Q: What are the target and the starting antibody?

A: The target is the HTH bat-type domain-containing protein from Nitrososphaerota, and the starting binder is an antibody Fv with a heavy and a light chain. Residues are numbered sequentially along each chain.

Target sequence: MVTEKDESTLLLTFLHNMGYVDEERAVEVGELSAALDLDTERVEEILRRLESDGYVARTRQRGGMVSFYLTGKGVIRVCSIYT

Starting antibody: VH: EVQLQQSGPELVKPGASVKMSCKASGYTFTYYKMHWVKQKPGQGLEWIGYINPSSGDAKYNEKFKGKATLTSDKSSSTAYMELSSLTSEDSAVYYCARMLDPGYWGQGTLVTVSA VL: DIVMTQSPATLSVTPGDRVSLSCRASQSINKMLHWYRQKSHESPRLLIKYANMLESGIPSRFSGSGSGSDFTLSINSVEPEDVGVYYCQNYGAIPYTFGSGTKLEIK

Computed backbone of the complex, before any changes:
Amino acid sequence: MVTEKDESTLLLTFLHNMGYVDEERAVEVGELSAALDLDTERVEEILRRLESDGYVARTRQRGGMVSFYLTGKGVIRVCSIYT
Amino acid sequence: EVQLQQSGPELVKPGASVKMSCKASGYTFTYYKMHWVKQKPGQGLEWIGYINPSSGDAKYNEKFKGKATLTSDKSSSTAYMELSSLTSEDSAVYYCARMLDPGYWGQGTLVTVSA
Amino acid sequence: DIVMTQSPATLSVTPGDRVSLSCRASQSINKMLHWYRQKSHESPRLLIKYANMLESGIPSRFSGSGSGSDFTLSINSVEPEDVGVYYCQNYGAIPYTFGSGTKLEIK
């Protein structure tokens, strides 16, 4: 059985592994969807929950595209997965 | 538990078409893209393409455009691949796969093209 | 298309050996590189994703490293069950090409 938790863990760990950790180093939702091999609407749903919990934050890049990055709280969450 | 159950082996003649299936269970079918991979006997892996079951959108390796057609049926959680104008070069095992987290692969469908 | 070059083609080892398998991409794919093992008569199994992230359920003796165009899969103490063919896969751009594989054998 695959749960929401598995997808959230993948997304957070990916952001950390790839260095998407501040406004200047953020990833567009479409690029994130392609990299994680997930449907874009599903990725947006996961991101909204992670944002609500304070693990990710959004920013706008040139051209108005919405991007996301891992917050300090998000980094701590990812580090707890490794312990 | 996640399972990808593929249809049984096919013995077909050159010039025919074959349509194989990949039935997914144990997860939400529309959340993940479904990939297809070719492996000729004793050889390596070749990526064919994927379908997004949510949108029906498919992406193909250019090498397989015109050869492979990817579709899916949300209501049965089943992905399909049709191979057309078969030649001996199409004789292979074809896998369906959910690539990531965790990755799951079907057991493969053997296609044998023989005169 | 991004060409993935794996070396060596075959690697014969003794249980307990530390081994390293090489994968080189023809252009930079950042960390968008996956590693698989295929045992005889089985489907491939994902081992390492995004160059260095261990897949759930894979033993910790497996590790991955590299970024850009040069990648390495390491097994710090080979076990007999590790026999099989190892493939790297470009995931940086469609088509998501595989390398030709490295066959791991026990002497």

The structures here, like every statement about how well something binds, are computed; none of it has been measured.

Q: Step 1 makes the heavy-chain change H35->Y. H35 sits in CDR-H1, where it hydrogen-bonds to target D37 and packs against it. How does tyrosine do?

A: Predicted affinity falls, so the starting design remains the current lead. Y35 keeps both the hydrogen bond and the packing with D37, and nearby residues even gain contacts: heavy-chain L100 now reaches L10, and light-chain Y50 reaches L36. The contacts therefore don't explain the drop. One possibility is that the bulkier tyrosine fits less comfortably in this spot.

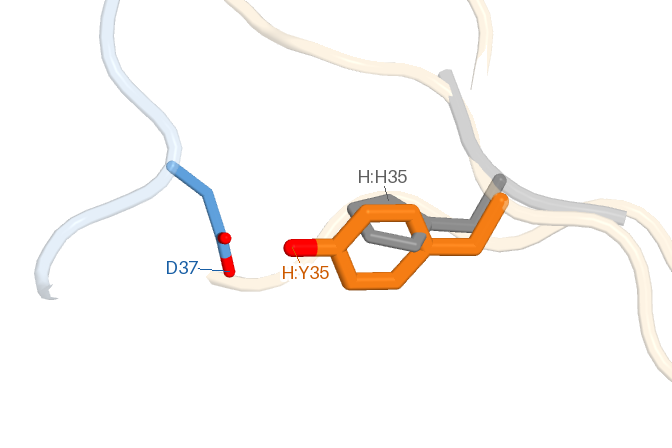
Heavy-chain H35->Y beside target residue D37, with the old side chain in gray, the new one in orange and the target in blue. These views use one predicted model apiece and draw its polar contacts as dashes; the description keeps to bonds found in a majority of the models.

Q: Step 2 turns to CDR-H3 with heavy-chain D101->F. The aspartate packs only against target L10. What happens with phenylalanine there?

A: The predicted effect is positive, and this design becomes the current lead. F101 packs against E7, L10, L36 and L38, where D101 met L10 alone. The likely reason is that this patch is rich in leucines, which suit a large nonpolar ring better than a small charged group.

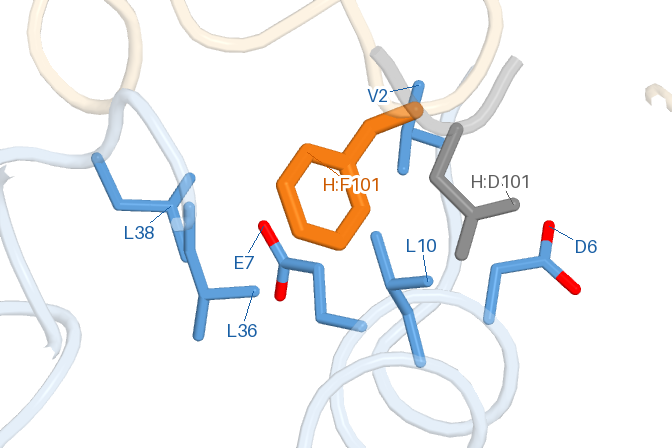
Heavy-chain D101->F, with target residues V2, D6, E7, L10, L36 and L38 drawn.

Q: Step 3 makes the heavy-chain change Y31->L in CDR-H1. Y31 forms a backbone-to-backbone hydrogen bond with target D39, and its side chain packs on R42. Does leucine serve as well?

A: Predicted affinity falls sharply, and the current lead stands. Yet L31 retains the backbone bond to D39 and the packing on R42. The one listed loss is nearby, where heavy-chain S54 no longer packs on D39. That seems thin support for so large a drop. Losing the aromatic ring beside the positively charged R42 may contribute, but the contacts alone don't settle it.

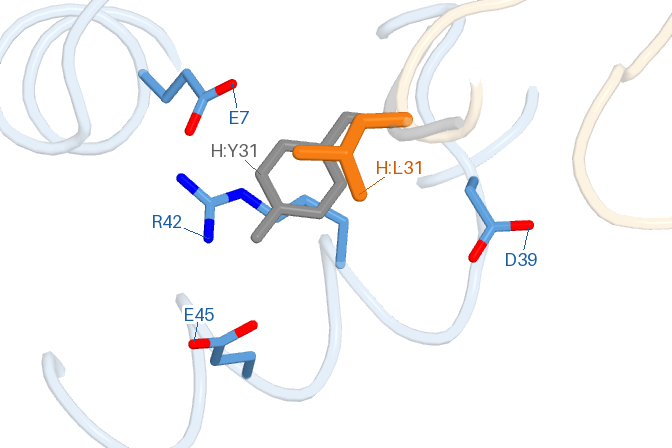
Heavy-chain Y31->L, with target residues E7, D39, R42 and E45 drawn.

Q: Step 4 is K33->F on the heavy chain, also in CDR-H1. The lysine packs against D37, an acidic target residue. What does swapping a positive charge for an aromatic ring do?

A: Predicted affinity rises, and the F33 design is the new current lead. F33 packs on S33, D37 and L38 of the target, and its backbone hydrogen-bonds with D37. Around it, heavy-chain S54 gains a hydrogen bond to D39, while light-chain K31 loses its packing on M18. The lysine's charge looked well matched to D37, but the broader nonpolar contact, including L38, probably outweighs it.

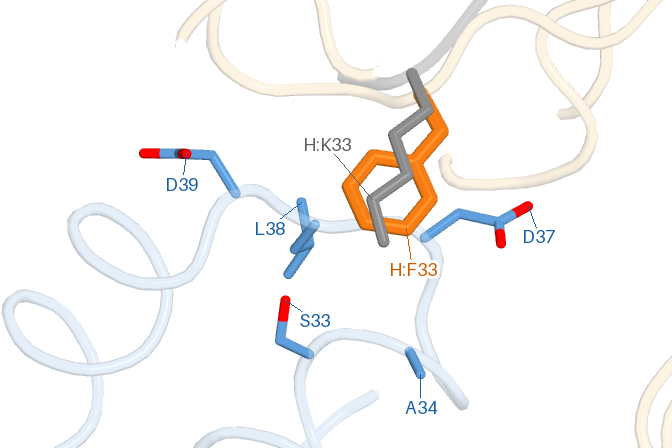
Heavy-chain K33->F, with target residues S33, A34, D37, L38 and D39 drawn.

Q: Step 5 combines two heavy-chain changes in CDR-H1, G26->A + Y31->D. G26 has only a marginal contact with target M1; Y31 has its backbone bond to D39 and its packing on R42. How does the pair fare?

A: The predicted effect is negative, and the current lead is kept. D31 preserves both of the tyrosine's contacts and adds a salt bridge with R42, while A26 has no lasting contact. Heavy-chain Y32 and F101 both lose their packing on V2. The new salt bridge evidently doesn't make up for whatever is lost, but the two changes came together, so the fall can't be pinned on either.

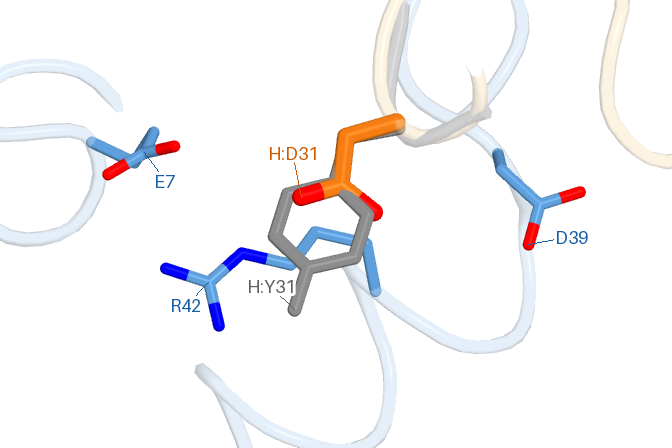
Heavy-chain Y31->D, with target residues E7, D39 and R42 drawn.

Q: Step 6 changes both chains: heavy-chain Y32->N + light-chain Y91->L. Y32, in CDR-H1, hydrogen-bonds to E7 and packs on V2, E7 and L38. Y91, in CDR-L3, hydrogen-bonds to D37 and packs on it. What follows?

A: Predicted affinity drops by a wide margin, so the current lead is unchanged. The model can't place this variant reliably, which leaves no new contacts to read. Asparagine is much smaller than tyrosine, and leucine can't hydrogen-bond through its side chain, so each change could plausibly cost something. Their shares can't be separated.

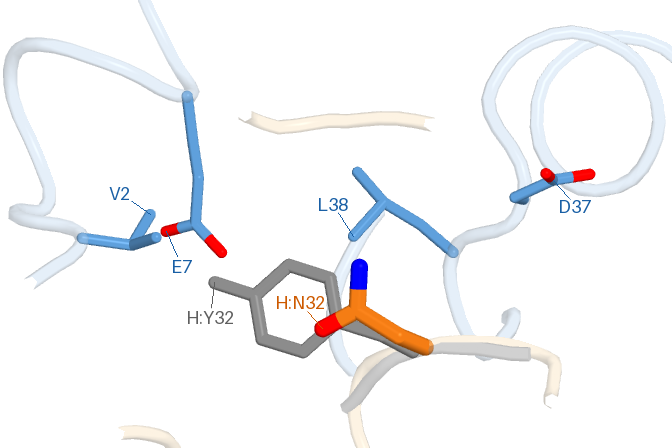
Heavy-chain Y32->N laid onto the earlier design's pose, with target residues V2, E7, D37 and L38 drawn.

Q: Step 7 is the light-chain change Y50->F in CDR-L2, which removes just a hydroxyl group. Y50 packs on L10, F14 and L36, and its side chain hydrogen-bonds to the backbone of A35. Does that hydroxyl matter?

A: Hardly, by this prediction: affinity stays about level, and the current lead is retained. F50 still packs on F14 and L36 but gives up the bond to A35 and the contact with L10. Heavy-chain L100 also loses its packing on D37. The ring's nonpolar contacts seem to do most of the work at this position.

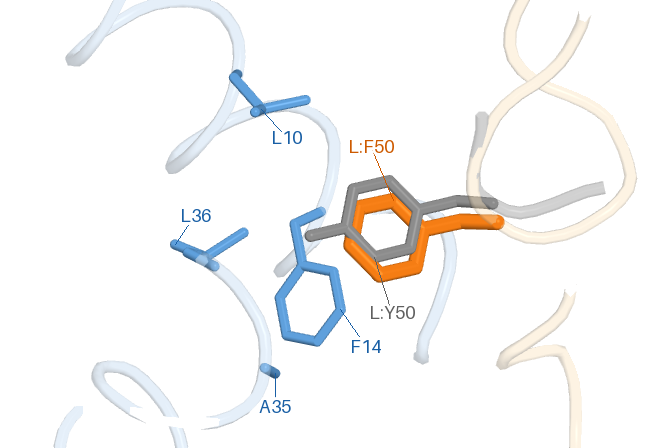
Light-chain Y50->F, with target residues L10, F14, A35 and L36 drawn.

Q: Step 8 pairs two heavy-chain changes, Y27->S + F101->I. Y27, in CDR-H1, has no lasting contact with the target. F101, in CDR-H3, packs on V2, E7, L10, L36 and L38. What does the pair do?

A: The predicted effect is positive, and this design takes over as the current lead. S27 packs on V2, and neighboring G26 forms a backbone-to-backbone hydrogen bond with V2. I101 touches less than the phenylalanine did, keeping L10 and L38. Isoleucine is still nonpolar, which suits those leucines, and the new contacts at V2 may offset the ones given up. Which change brings the gain is unresolved.

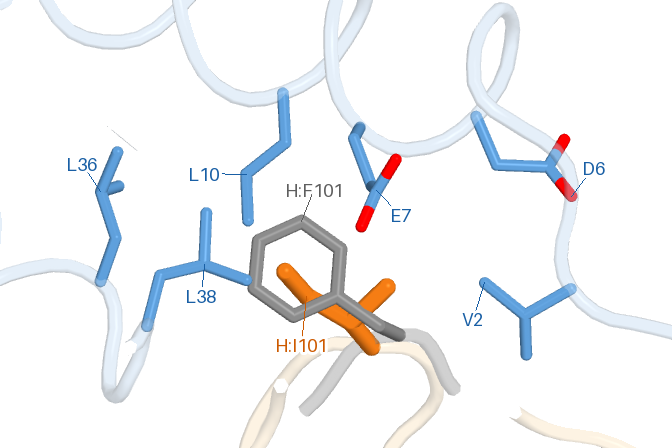
Heavy-chain F101->I, with target residues V2, D6, E7, L10, L36 and L38 drawn.

Q: Step 9 is heavy-chain Y32->V. In the current lead, Y32 hydrogen-bonds to E7 and packs on E7 and L38. Can valine stand in for it?

A: Not according to the model: predicted affinity falls, and the current lead stays. V32 makes only slight contact with D37 and L38, and the bond to E7 is gone. The contacts that G26 and S27 make with V2 disappear too. Valine is smaller and has no polar group in its side chain, so it probably can't fill the tyrosine's double role.

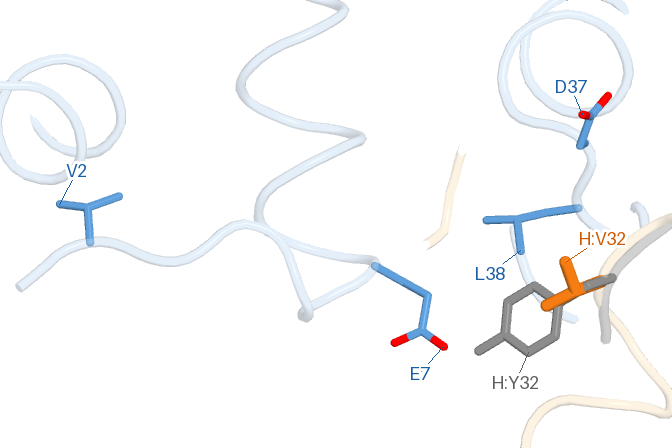
Heavy-chain Y32->V, with target residues V2, E7, D37 and L38 drawn.

Q: Step 10 joins two heavy-chain changes, F33->L + L100->Y. F33 packs on D37 and L38 and has its backbone bond to D37; L100, in CDR-H3, packs on L36 and D37. What becomes of the interface?

A: Predicted affinity falls steeply, and the current lead holds. The binder settles on the target in a different way: L33 packs on M18 with a backbone-to-backbone bond to N17, and Y100 packs on N17. Both residues have left D37. The altered sizes and shapes may no longer suit the original arrangement, but the pair doesn't show which change is responsible.

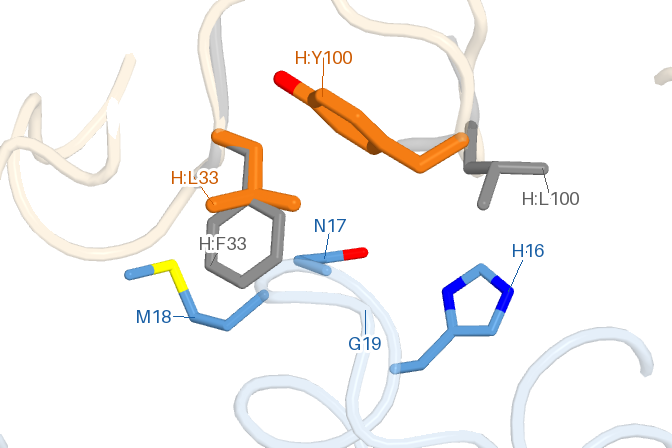
Heavy-chain F33->L + L100->Y, with the old binder laid onto the new pose and target residues H16, N17, M18 and G19 drawn.

Q: Step 11 is heavy-chain G26->S in CDR-H1. G26 touches the target through its backbone bond with V2. Does adding a small polar side chain help?

A: The predicted effect is negative, so the current lead is unchanged. S26 has no lasting contact with the target, and S27 loses its packing on V2. Heavy-chain I101 gains E7 and P102 gains V2, without rescuing the result. Glycine has no side chain, so even a small one may disturb this close backbone approach.

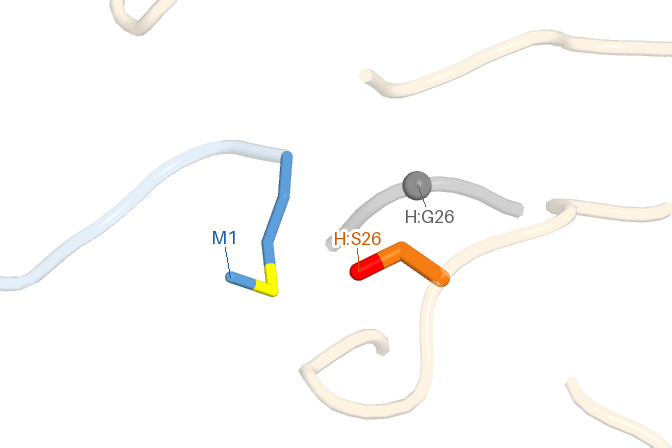
Heavy-chain G26->S, with target residue M1 drawn.

Q: Step 12 makes two light-chain changes, K49->H + M53->V. K49 is a framework residue packing on L10; M53, in CDR-L2, packs on T13 and N17. What is the verdict?

A: Predicted affinity falls, and the current lead remains. H49 still packs on L10, while V53 keeps T13 but exchanges N17 for Y82. Elsewhere, the G26 bond with V2, the L100 packing on D37 and the light-chain K31 bond to the backbone of N17 are all lost. Valine's shorter side chain may account for the lost N17 contact, but the overall fall belongs to the pair.

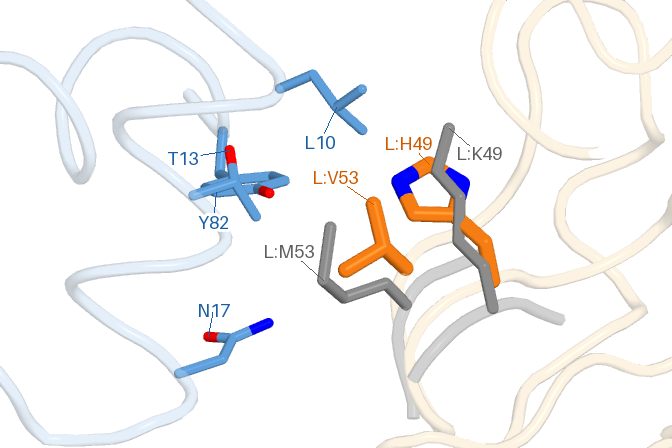
Light-chain M53->V + K49->H, with target residues L10, T13, N17 and Y82 drawn.

Q: Step 13 returns to heavy-chain G26, now as G26->D. The glycine still has its backbone bond with V2. What does a charged side chain do here?

A: It lowers predicted affinity, and the current lead is kept. D26 has no lasting target contact, and the packing of S27 on V2 and of light-chain M53 on N17 is lost. F33 gains S33 and light-chain Y50 gains L10, but these don't compensate. As with serine, the likely problem is having a side chain where glycine has none.

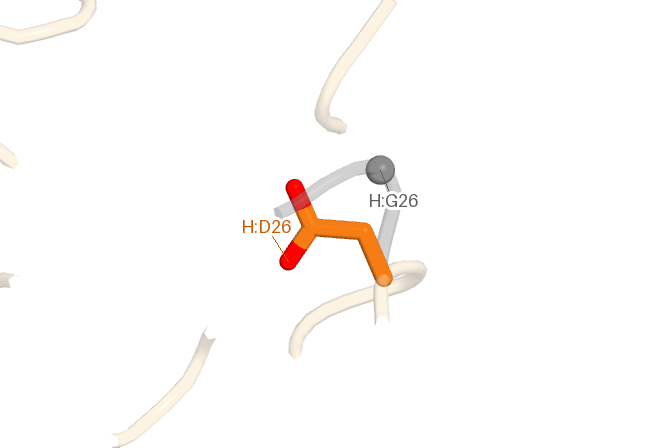
Heavy-chain G26->D, with the old binder laid onto the new pose and no target residue close enough to be drawn.

Q: Step 14 combines heavy-chain F33->L + light-chain Y91->R. F33 packs on D37 and L38 and bonds to D37 through its backbone. Y91 hydrogen-bonds to D37 and packs on it. Does an arginine facing that acid pay off?

A: The predicted effect is negative, and the current lead stands. R91 does form a salt bridge with D37, and L33 keeps its backbone bond and packing there, but L33 loses L38. Leucine is smaller than phenylalanine and not aromatic, which may explain that lost contact. The added charge pairing doesn't rescue the combination, though neither change can be judged alone.

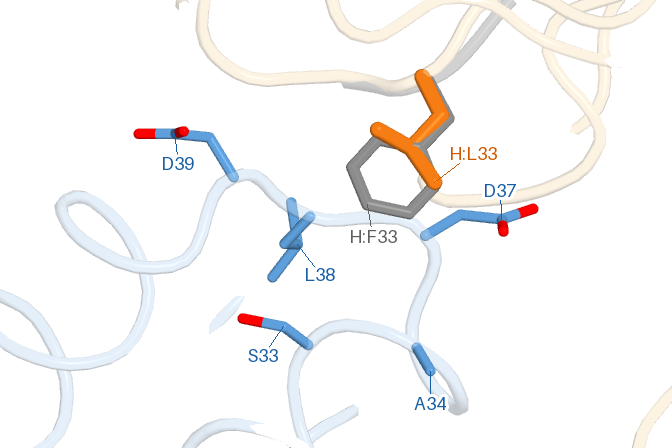
Heavy-chain F33->L, with target residues S33, A34, D37, L38 and D39 drawn.

Q: Step 15 is heavy-chain L100->M in CDR-H3. L100 packs on L36 and D37. Is methionine an acceptable replacement?

A: It looks like an even trade: predicted affinity is essentially unchanged, and the current lead is retained. M100 packs on L10 and L36 but drops D37, while I101 picks up V2 and E7. Both side chains are nonpolar and similar in size, which probably explains the tolerance.

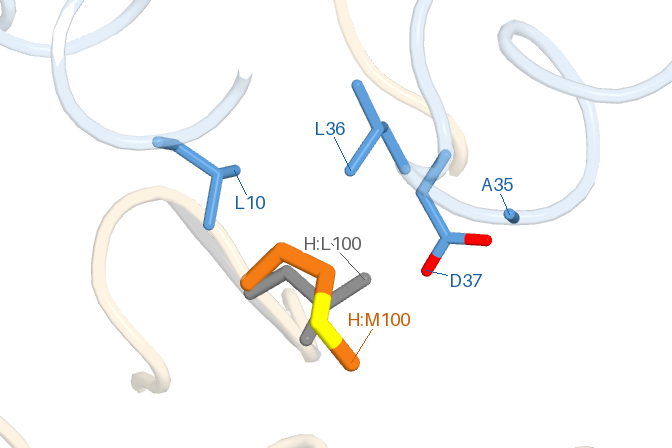
Heavy-chain L100->M, with target residues L10, A35, L36 and D37 drawn.

Q: Step 16 is light-chain K49->I, in the framework. K49 packs on L10, a nonpolar target residue. Does a nonpolar partner improve matters?

A: No; predicted affinity falls heavily, and the current lead stays in place. I49 still packs on L10, so the direct contact doesn't explain the loss. The damage appears elsewhere: G26 and S27 lose V2, and light-chain K31 loses its bond to the backbone of N17. Removing the lysine's positive charge may matter, but how it would affect those sites is unclear.

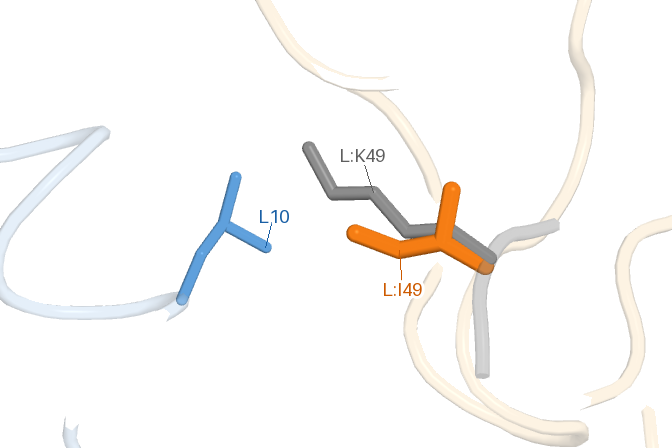
Light-chain K49->I, with the old binder laid onto the new pose and target residue L10 drawn.

Q: Which design is the overall best, and how does it differ from the start?

A: It is the design from step 8, carrying the heavy-chain changes Y27->S, K33->F and D101->I. Its predicted affinity is far above that of the starting antibody.

Final antibody: VH: EVQLQQSGPELVKPGASVKMSCKASGSTFTYYFMHWVKQKPGQGLEWIGYINPSSGDAKYNEKFKGKATLTSDKSSSTAYMELSSLTSEDSAVYYCARMLIPGYWGQGTLVTVSA VL: DIVMTQSPATLSVTPGDRVSLSCRASQSINKMLHWYRQKSHESPRLLIKYANMLESGIPSRFSGSGSGSDFTLSINSVEPEDVGVYYCQNYGAIPYTFGSGTKLEIK

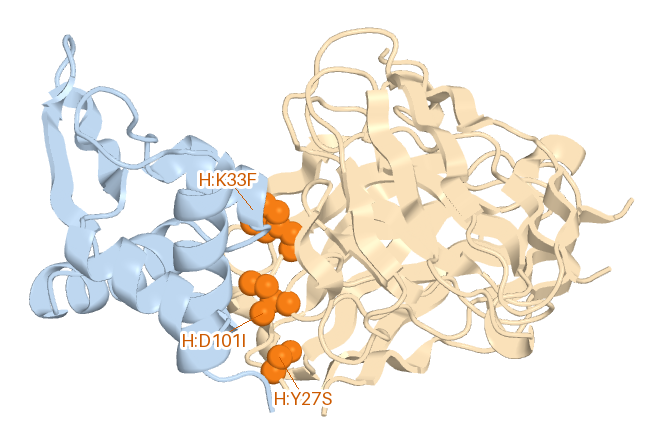
The whole final complex, with the target in pale blue, the binder in pale orange and the side chains that differ from the start as orange spheres.

Q: What, then, does this target want from a binder?

A: The predictions favor nonpolar side chains against the target's leucines, with polar groups kept for its acids. Heavy-chain 101 should be nonpolar: phenylalanine improves on aspartate, and isoleucine belongs to the best design, though its gain came alongside Y27->S. Position 100 accepts leucine or methionine equally. At 33, phenylalanine beats lysine; leucine appears only in losing pairs, so the case against it is suggestive.

Heavy-chain Y32 is worth keeping, since it combines size for L38 with a hydrogen bond to E7. H35 is preferred over tyrosine beside D37. Y31 also looks valuable near D39 and R42: leucine is much worse, and aspartate loses in a pair despite its salt bridge. G26 should stay glycine, as serine and aspartate each lower predicted affinity and alanine does no better in its pair.

On the light chain, position 50 needs an aromatic ring more than a hydroxyl. K49 should stay, even though its visible contact doesn't show why. Y91 and M53 make useful-looking contacts, but their replacements were only tried in pairs, so keeping them is the cautious choice. Above all, avoid trading well-packed residues for a single new charge pair: both variants that gained a salt bridge lost predicted affinity overall, though each also carried a second change.